User: The target is a methyl-accepting chemotaxis protein from Pseudomonas.

Target sequence: MGLIRKKIWQQSVSRIGEARNSFGQICESVDVIRDMNTRIATAAEEQHQVAEDINRHISQIHGDAQLVAELANSARLDPQSLAGLSNELDGLVRRFRT

Starting minibinder: PPRREKKKILIPEIASLIKKLKTMRKPLRLVVRILKRIEKNLKKLLKKFGGKRLRKKIKRVDRLKKYYEKMDKEAKKQIKKMRKVVKKIAA

Structure prediction before any mutation:
């Protein structure tokens, strides 16, 4: 009945953990680039516009990553929530047939 | 209860489940849109800095985007299933 959905959701739970770790690693990489960019901007005045553009991209990536985490948490975007609704449907279908 | 009374109870309960699924889909689509923006900005950094690590992080963002897209598609599939059940009950 729900075995295939349960397997898909269990795989999805594992992928959520991987995805959360990946976002952390992305944020760390972005921070390293920001530090490098700051040093480059200080040393080379002519690259000021490039450094500003890089900083803008880093800030956007950081804010967007935090917004994704907040949305996923607050809206309960997880496999357990979807599986729960699917199980409610299956229960209602069984009640209809009896 | 008689069959008509079962219909009177079940149809609103199924409609409530449909509403819950629909409410979940808006945040899912927003998360996908934001992940696309993260991917775009990471690709701009890749163009400037290159690197195997940055390419790997772009792939991980793409996987996460596809995960939420799949969840949205599954919610859509469940809404269709619930609508078919309502149609059967109403007949």
């Amino acid at each position: 009945m729900g075995l295939i959905r349960k397997k898909i959701w269990q795989q999805s739970v594992s992928r959520i953990g991987e995805a959360r770790n990946s976002f952390g690693q992305i944020c760390e990489s972005v921070d390293v680039i920001r530090d490098m960019n700051t040093r480059i901007a200080t040393a080379a005045e002519e690259q000021h516009q490039v450094a500003e553009d890089i900083n803008r991209h880093i800030s956007q990536i950081h804010g967007d990553a935090q917004l994704v985490a907040e949305l996923a948490n607050s809206a309960r975007l997880d496999p357990q929530s979807l599986a729960g609704l699917s199980n409610e449907l299956d229960g209602l279908v069984r009640r209809f047939r009896t | 209860p008689p069959r008509r009374e079962k219909k009177k109870i079940l149809i609103p309960e199924i409609a409530s489940l449909i509403k819950k699924l629909k409410t979940m889909r808006k945040p899912l689509r927003l998360v996908v849109r934001i992940l696309k923006r993260i991917e775009k900005n990471l690709k701009k950094l890749l163009k400037k800095f290159g690197g195997k690590r940055l390419r790997k992080k772009i792939k991980r963002v793409d996987r996460l985007k596809k995960y939420y897209e799949k969840m949205d598609k599954e919610a859509k599939k469940q809404i269709k299933k619930m609508r078919k059940v309502v149609k059967k009950i109403a007949a």

Model: All structures and effects discussed here are a model's predictions, plausible but not confirmed by measurement.

User: What does Y68G do to the binder?

Model: Y68G is predicted to be harmful. The binder has no reliable placement on the target with either residue, so contacts cannot explain why. The starting sequence remains the working design.

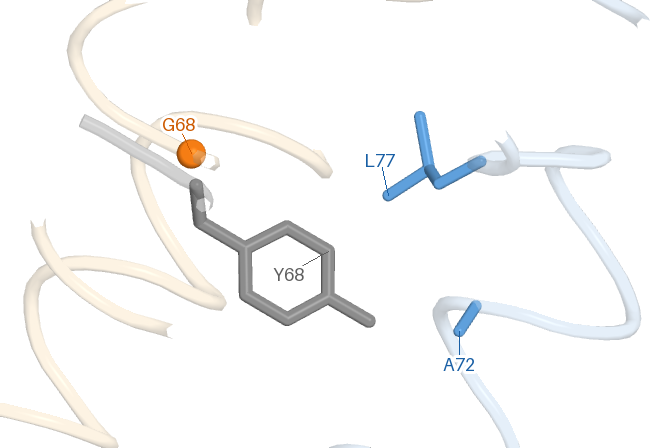
Y68G near target A72 and L77, with the old side chain gray, the new one orange and target residues blue. Here and below, any dashes link polar atoms that lie close in one sampled model; the text goes by what most predictions agree on, which may be fewer bonds.

User: What about N41R/Y67F?

Model: Predicted binding is improved, and this becomes the working design. The binder now takes a defined position. On its first helix, R41 hydrogen-bonds to target Q60 and lies against Q60 and I61; on its second, F67 meets target P79. This candidate cannot tell us which replacement matters more.

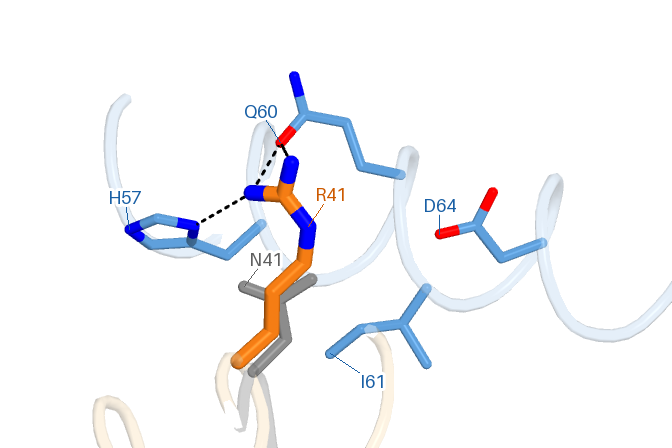
N41R with target H57, Q60, I61 and D64.

User: And L17Y/V31M/I38S/M82K?

Model: Predicted binding is much weaker. In the working design, binder L17 contacts target E88 and L92, V31 meets L71, I38 meets D64 and A65, and M82 meets L89. The candidate no longer docks convincingly. Disturbing four nonpolar side chains along the interface may be too much, though none can be singled out.

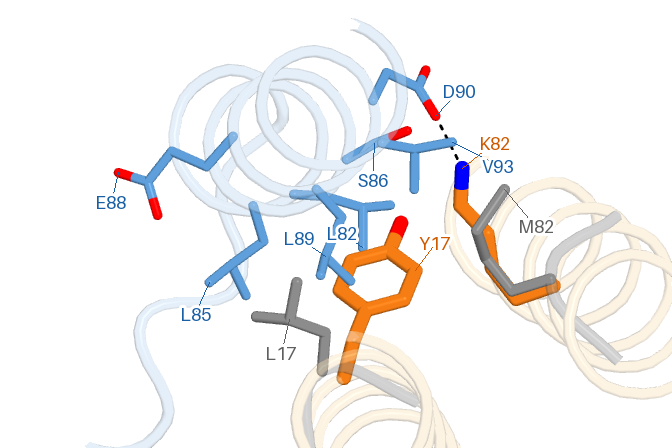
L17Y and M82K with target L82, L85, E88, L89 and V93.

User: How does I9A/F67Y/Y68M/A75M fare?

Model: It is expected to hurt. Binder F67 and Y68 originally rest on target P79 and L77, while I9 and A75 only graze target R95 and L82. With the replacements, the placement becomes uncertain, possibly because the fit around the target's L77 loop is disturbed.

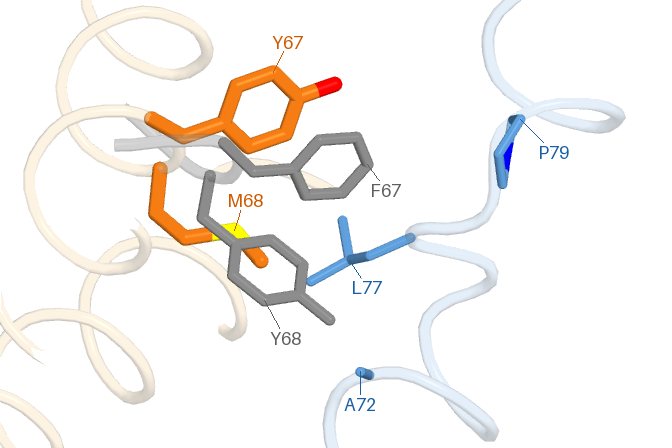
Y68M and F67Y near target A72, L77 and P79.

User: What happens with L45Q/F67Y?

Model: Predicted binding is reduced. Binder L45 sits against target I54 and H57, and F67 against P79, but the candidate has no dependable docking arrangement. Both replacements add polar groups where nonpolar contact may be preferred.

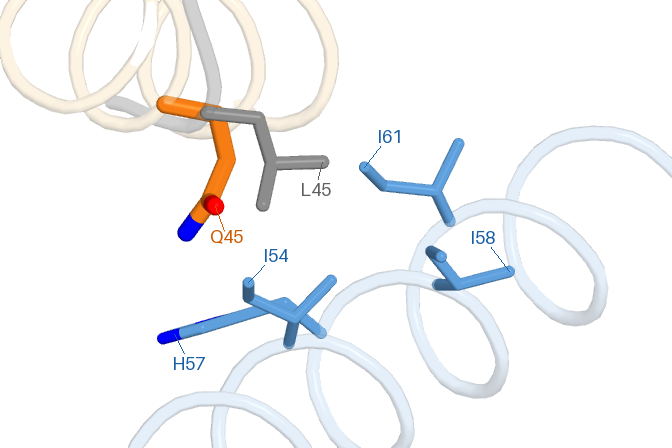
L45Q with target I54, H57, I58 and I61.

User: What about M82G?

Model: M82G is expected to help greatly and joins the working design. Methionine on the second helix presses against target L89, whereas glycine hardly reaches it. Binder I14 now contacts L89, although K6 loses its hydrogen bond to the backbone of target T98. Removing bulk may let the first helix settle closer, outweighing glycine's usual cost in a helix.

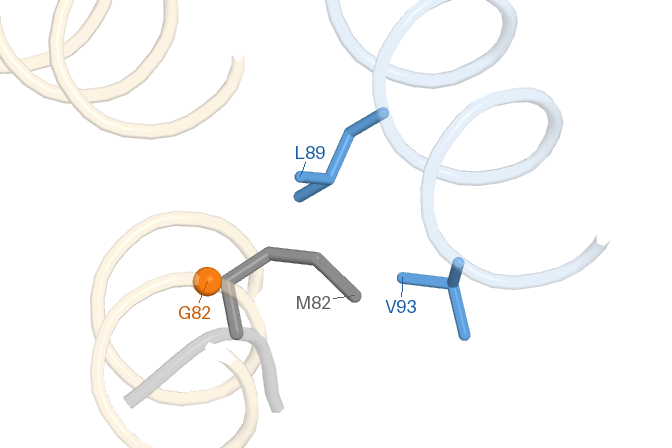
M82G beside target L89 and V93.

User: And L21V/R41Q?

Model: This pair is predicted to be harmful. Binder position 21 still meets target L85. Q41 keeps the contact with target I61 but hydrogen-bonds to H57 instead of Q60. Binder K44 gains contact with H57, and Q78 a hydrogen bond to target S86, so the contacts offer no clear explanation.

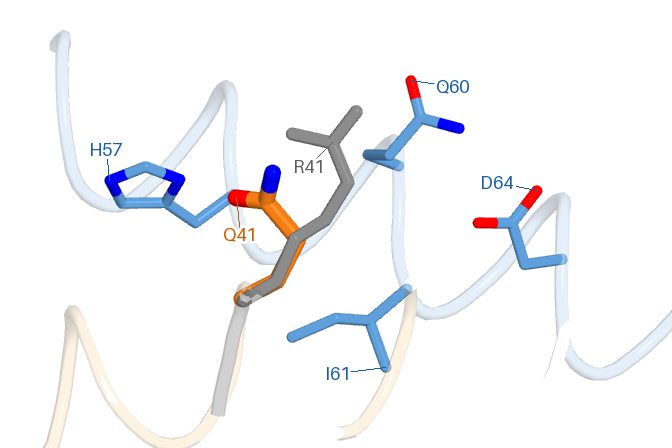
R41Q with target H57, Q60, I61 and D64.

User: What does L17Y/R41I/K44R/E74M do?

Model: Predicted binding is weaker. Binder I41 lies against target H57 and I61 but cannot make arginine's hydrogen bond to Q60, and Y17 trades target L89 for L85. Positions 44 and 74 keep their partners. Binder M24 also loses target L77, and I38 loses A65, suggesting a poorer fit spread along the helix.

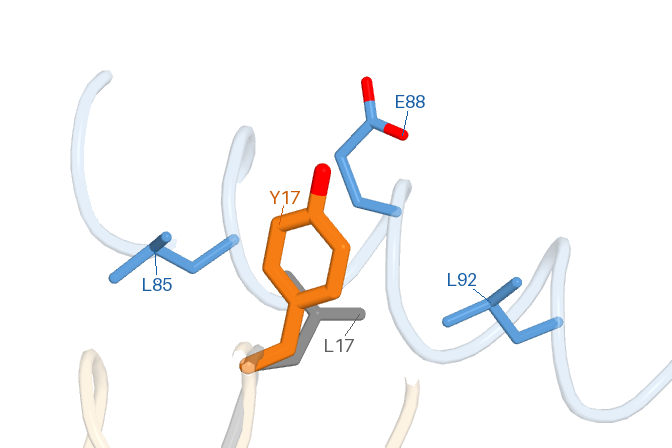
L17Y with target L85, E88 and L92, with the old binder overlaid on the new pose.

User: How about L10I/L17W?

Model: Predicted binding is essentially unchanged, and the working design stays. Binder I10 keeps target R95 and F96, and W17 keeps E88 and L89, but both lose L92. New interactions may compensate: W17 and K6 hydrogen-bond to the target backbone at L85 and T98, binder K20 forms a salt bridge with E88, and binder R3 reaches F96.

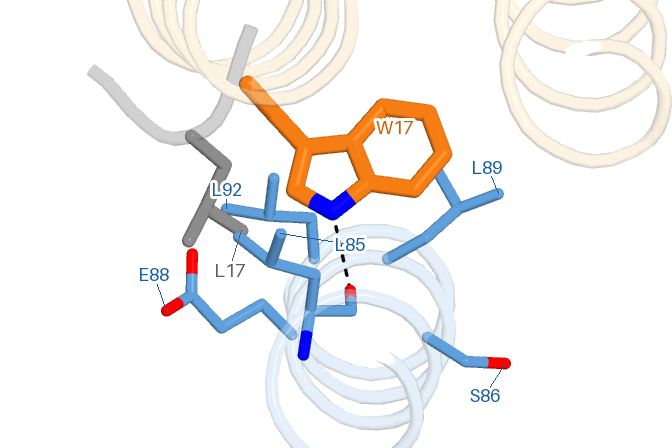
L17W among target L85, S86, E88, L89 and L92.

User: And Q78S?

Model: Q78S is expected to hurt. Glutamine on the second helix lies across target S86 and L89. The shorter serine hydrogen-bonds to S86 but loses that packing, so reach appears more valuable here than the new bond.

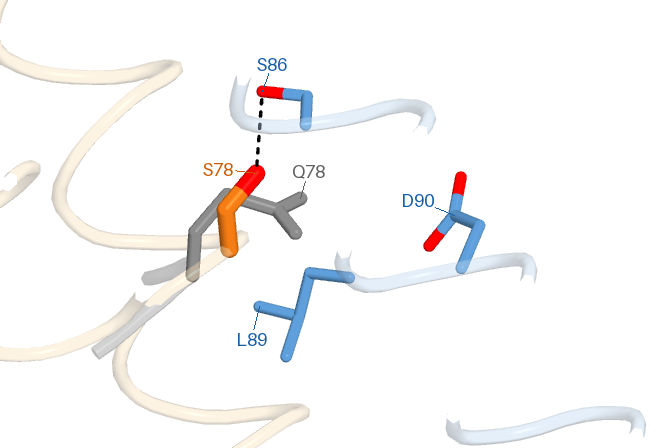
Q78S with target S86, L89 and D90.

User: What if R41N restores the starting residue?

Model: It is predicted to be harmless, though the working design keeps arginine. Asparagine preserves the hydrogen bond to target Q60 and the contact with I61, and adds a hydrogen bond to H57, which binder K44 now also rests against. This hints that Y67F drove the earlier paired gain, although M82G has since changed the background.

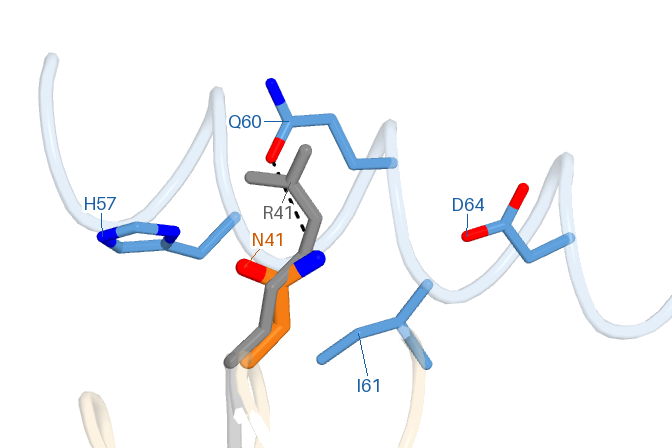
R41N with target H57, Q60, I61 and D64.

User: What about M24F/P27N/L30I/R55K?

Model: Predicted binding is stronger, and all four enter the working design. Binder F24 keeps methionine's partners, target L77 and L82. N27 adds target L71 to A75 and L77, I30 still meets L71, and position 55 makes no lasting target contact. Binder M71 gains target P79, while I34 loses L67. An aromatic ring may cover the leucines better, and removing proline may steady the helix, but neither effect is isolated.

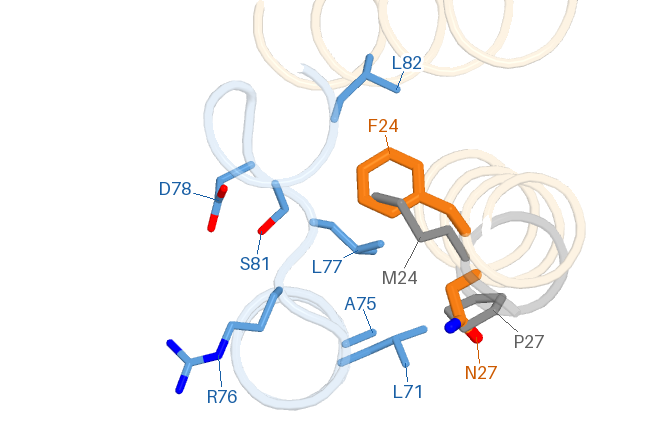
M24F and P27N with target L71, A75, L77 and L82.

User: How does E13L/I14F/L21Q/K44H fare?

Model: It is predicted to be very harmful, leaving no trustworthy placement. In the working design, binder E13 forms a salt bridge with target R95, I14 nestles against L89 and L92, L21 meets L85, and K44 skims H57. Lost charge pairing, crowding at 14 and polarity at 21 are all possible causes.

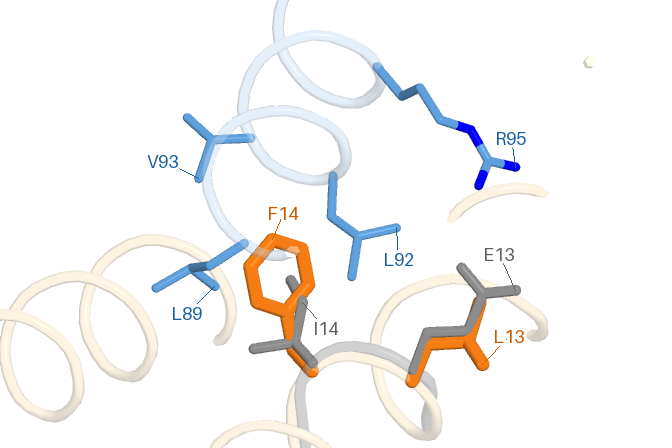
E13L and I14F, overlaid on the earlier design's pose, with target L89, L92, V93 and R95.

User: And E13I/N27Q/R37M/F67Y?

Model: Predicted binding is reduced. Binder positions 13 and 37 lose their salt bridges to target R95 and D64, and Q27 loses L71, while Y67 still meets P79. Other contacts shift in both directions. The missing charge pairs are a plausible cause, but the four replacements cannot be separated.

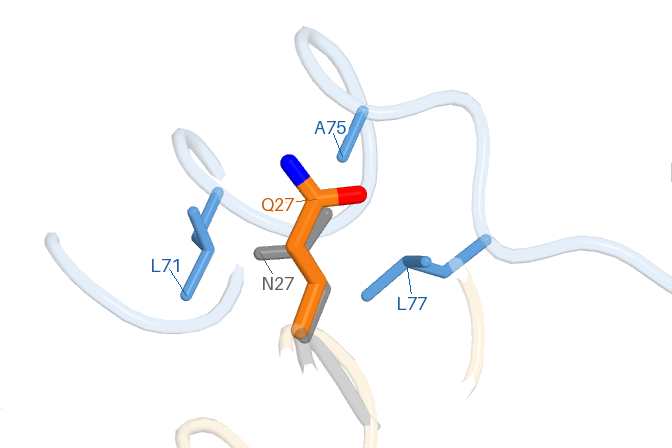
N27Q with target L71, A75 and L77.

User: What does R60A do?

Model: R60A is predicted to be harmless, but it is not carried forward. Neither side chain at this second-helix position consistently reaches the target. Elsewhere, binder R41 gains a hydrogen bond to target H57, and L10 loses L92.

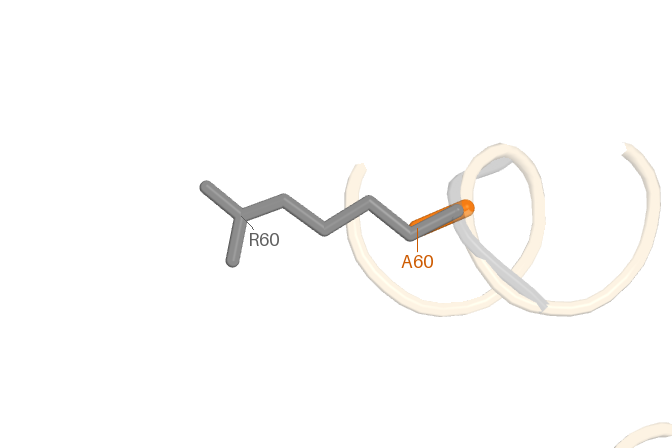
R60A, with no target residue close enough to draw.

User: And F49L?

Model: Predicted binding is about unchanged, so the working design keeps F49. Phenylalanine touches target V50 and I54, and leucine only I54, suggesting that the V50 contact at this edge is dispensable.

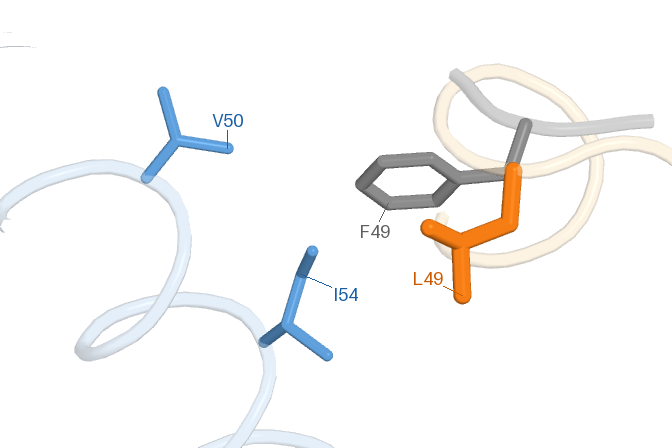
F49L beside target V50 and I54.

User: Which design is best overall, and what does this target want?

Model: The best carries M24F/P27N/L30I/N41R/R55K/Y67F/M82G. Its predicted binding is much stronger than the starting design's, and its interface is modelled with confidence.

Final sequence: PPRREKKKILIPEIASLIKKLKTFRKNLRIVVRILKRIEKRLKKLLKKFGGKRLKKKIKRVDRLKKFYEKMDKEAKKQIKKGRKVVKKIAA

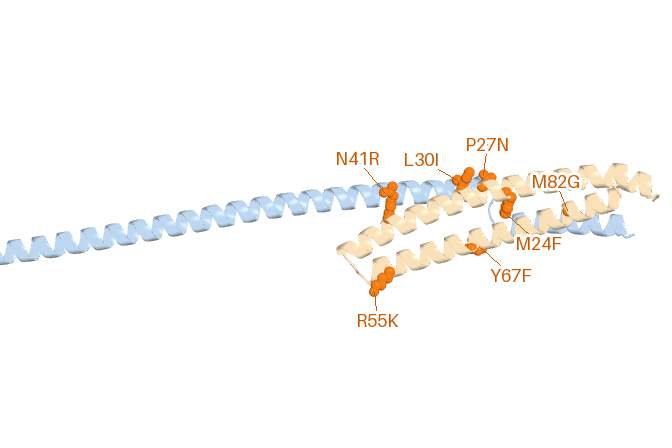
The whole final complex, with the target pale blue, the binder pale orange and side chains that differ from the start as orange spheres.

The predictions favor a long, mostly nonpolar face along the target's helices. Binder L10, I14, L17 and L21 cover target L85, L89, L92 and F96, with V85 and I89 of the second helix joining at F96. In the middle, binder F24, N27, F67 and M71 surround the target stretch around L77, P79 and L82. Farther along, binder I30, V31, I34, I38, L42 and L45 follow the target from L71 to I54.

Matching polar partners border this face: binder E13, R37, K48 and K81 pair with target R95, D64, D53 and D90. Binder position 41 does about equally well with arginine or asparagine, both of which hydrogen-bond to target Q60.

On the binder, the clearest preferences are glycine over methionine at 82 and glutamine over the shorter serine at 78, while 49 tolerates leucine and 60 alanine. With less certainty, since these replacements come in groups, the predictions favor avoiding tyrosine at 17 or 67, polar side chains at 21, 38 or 45, extra bulk at 14, and loss of the charges at 13 and 37.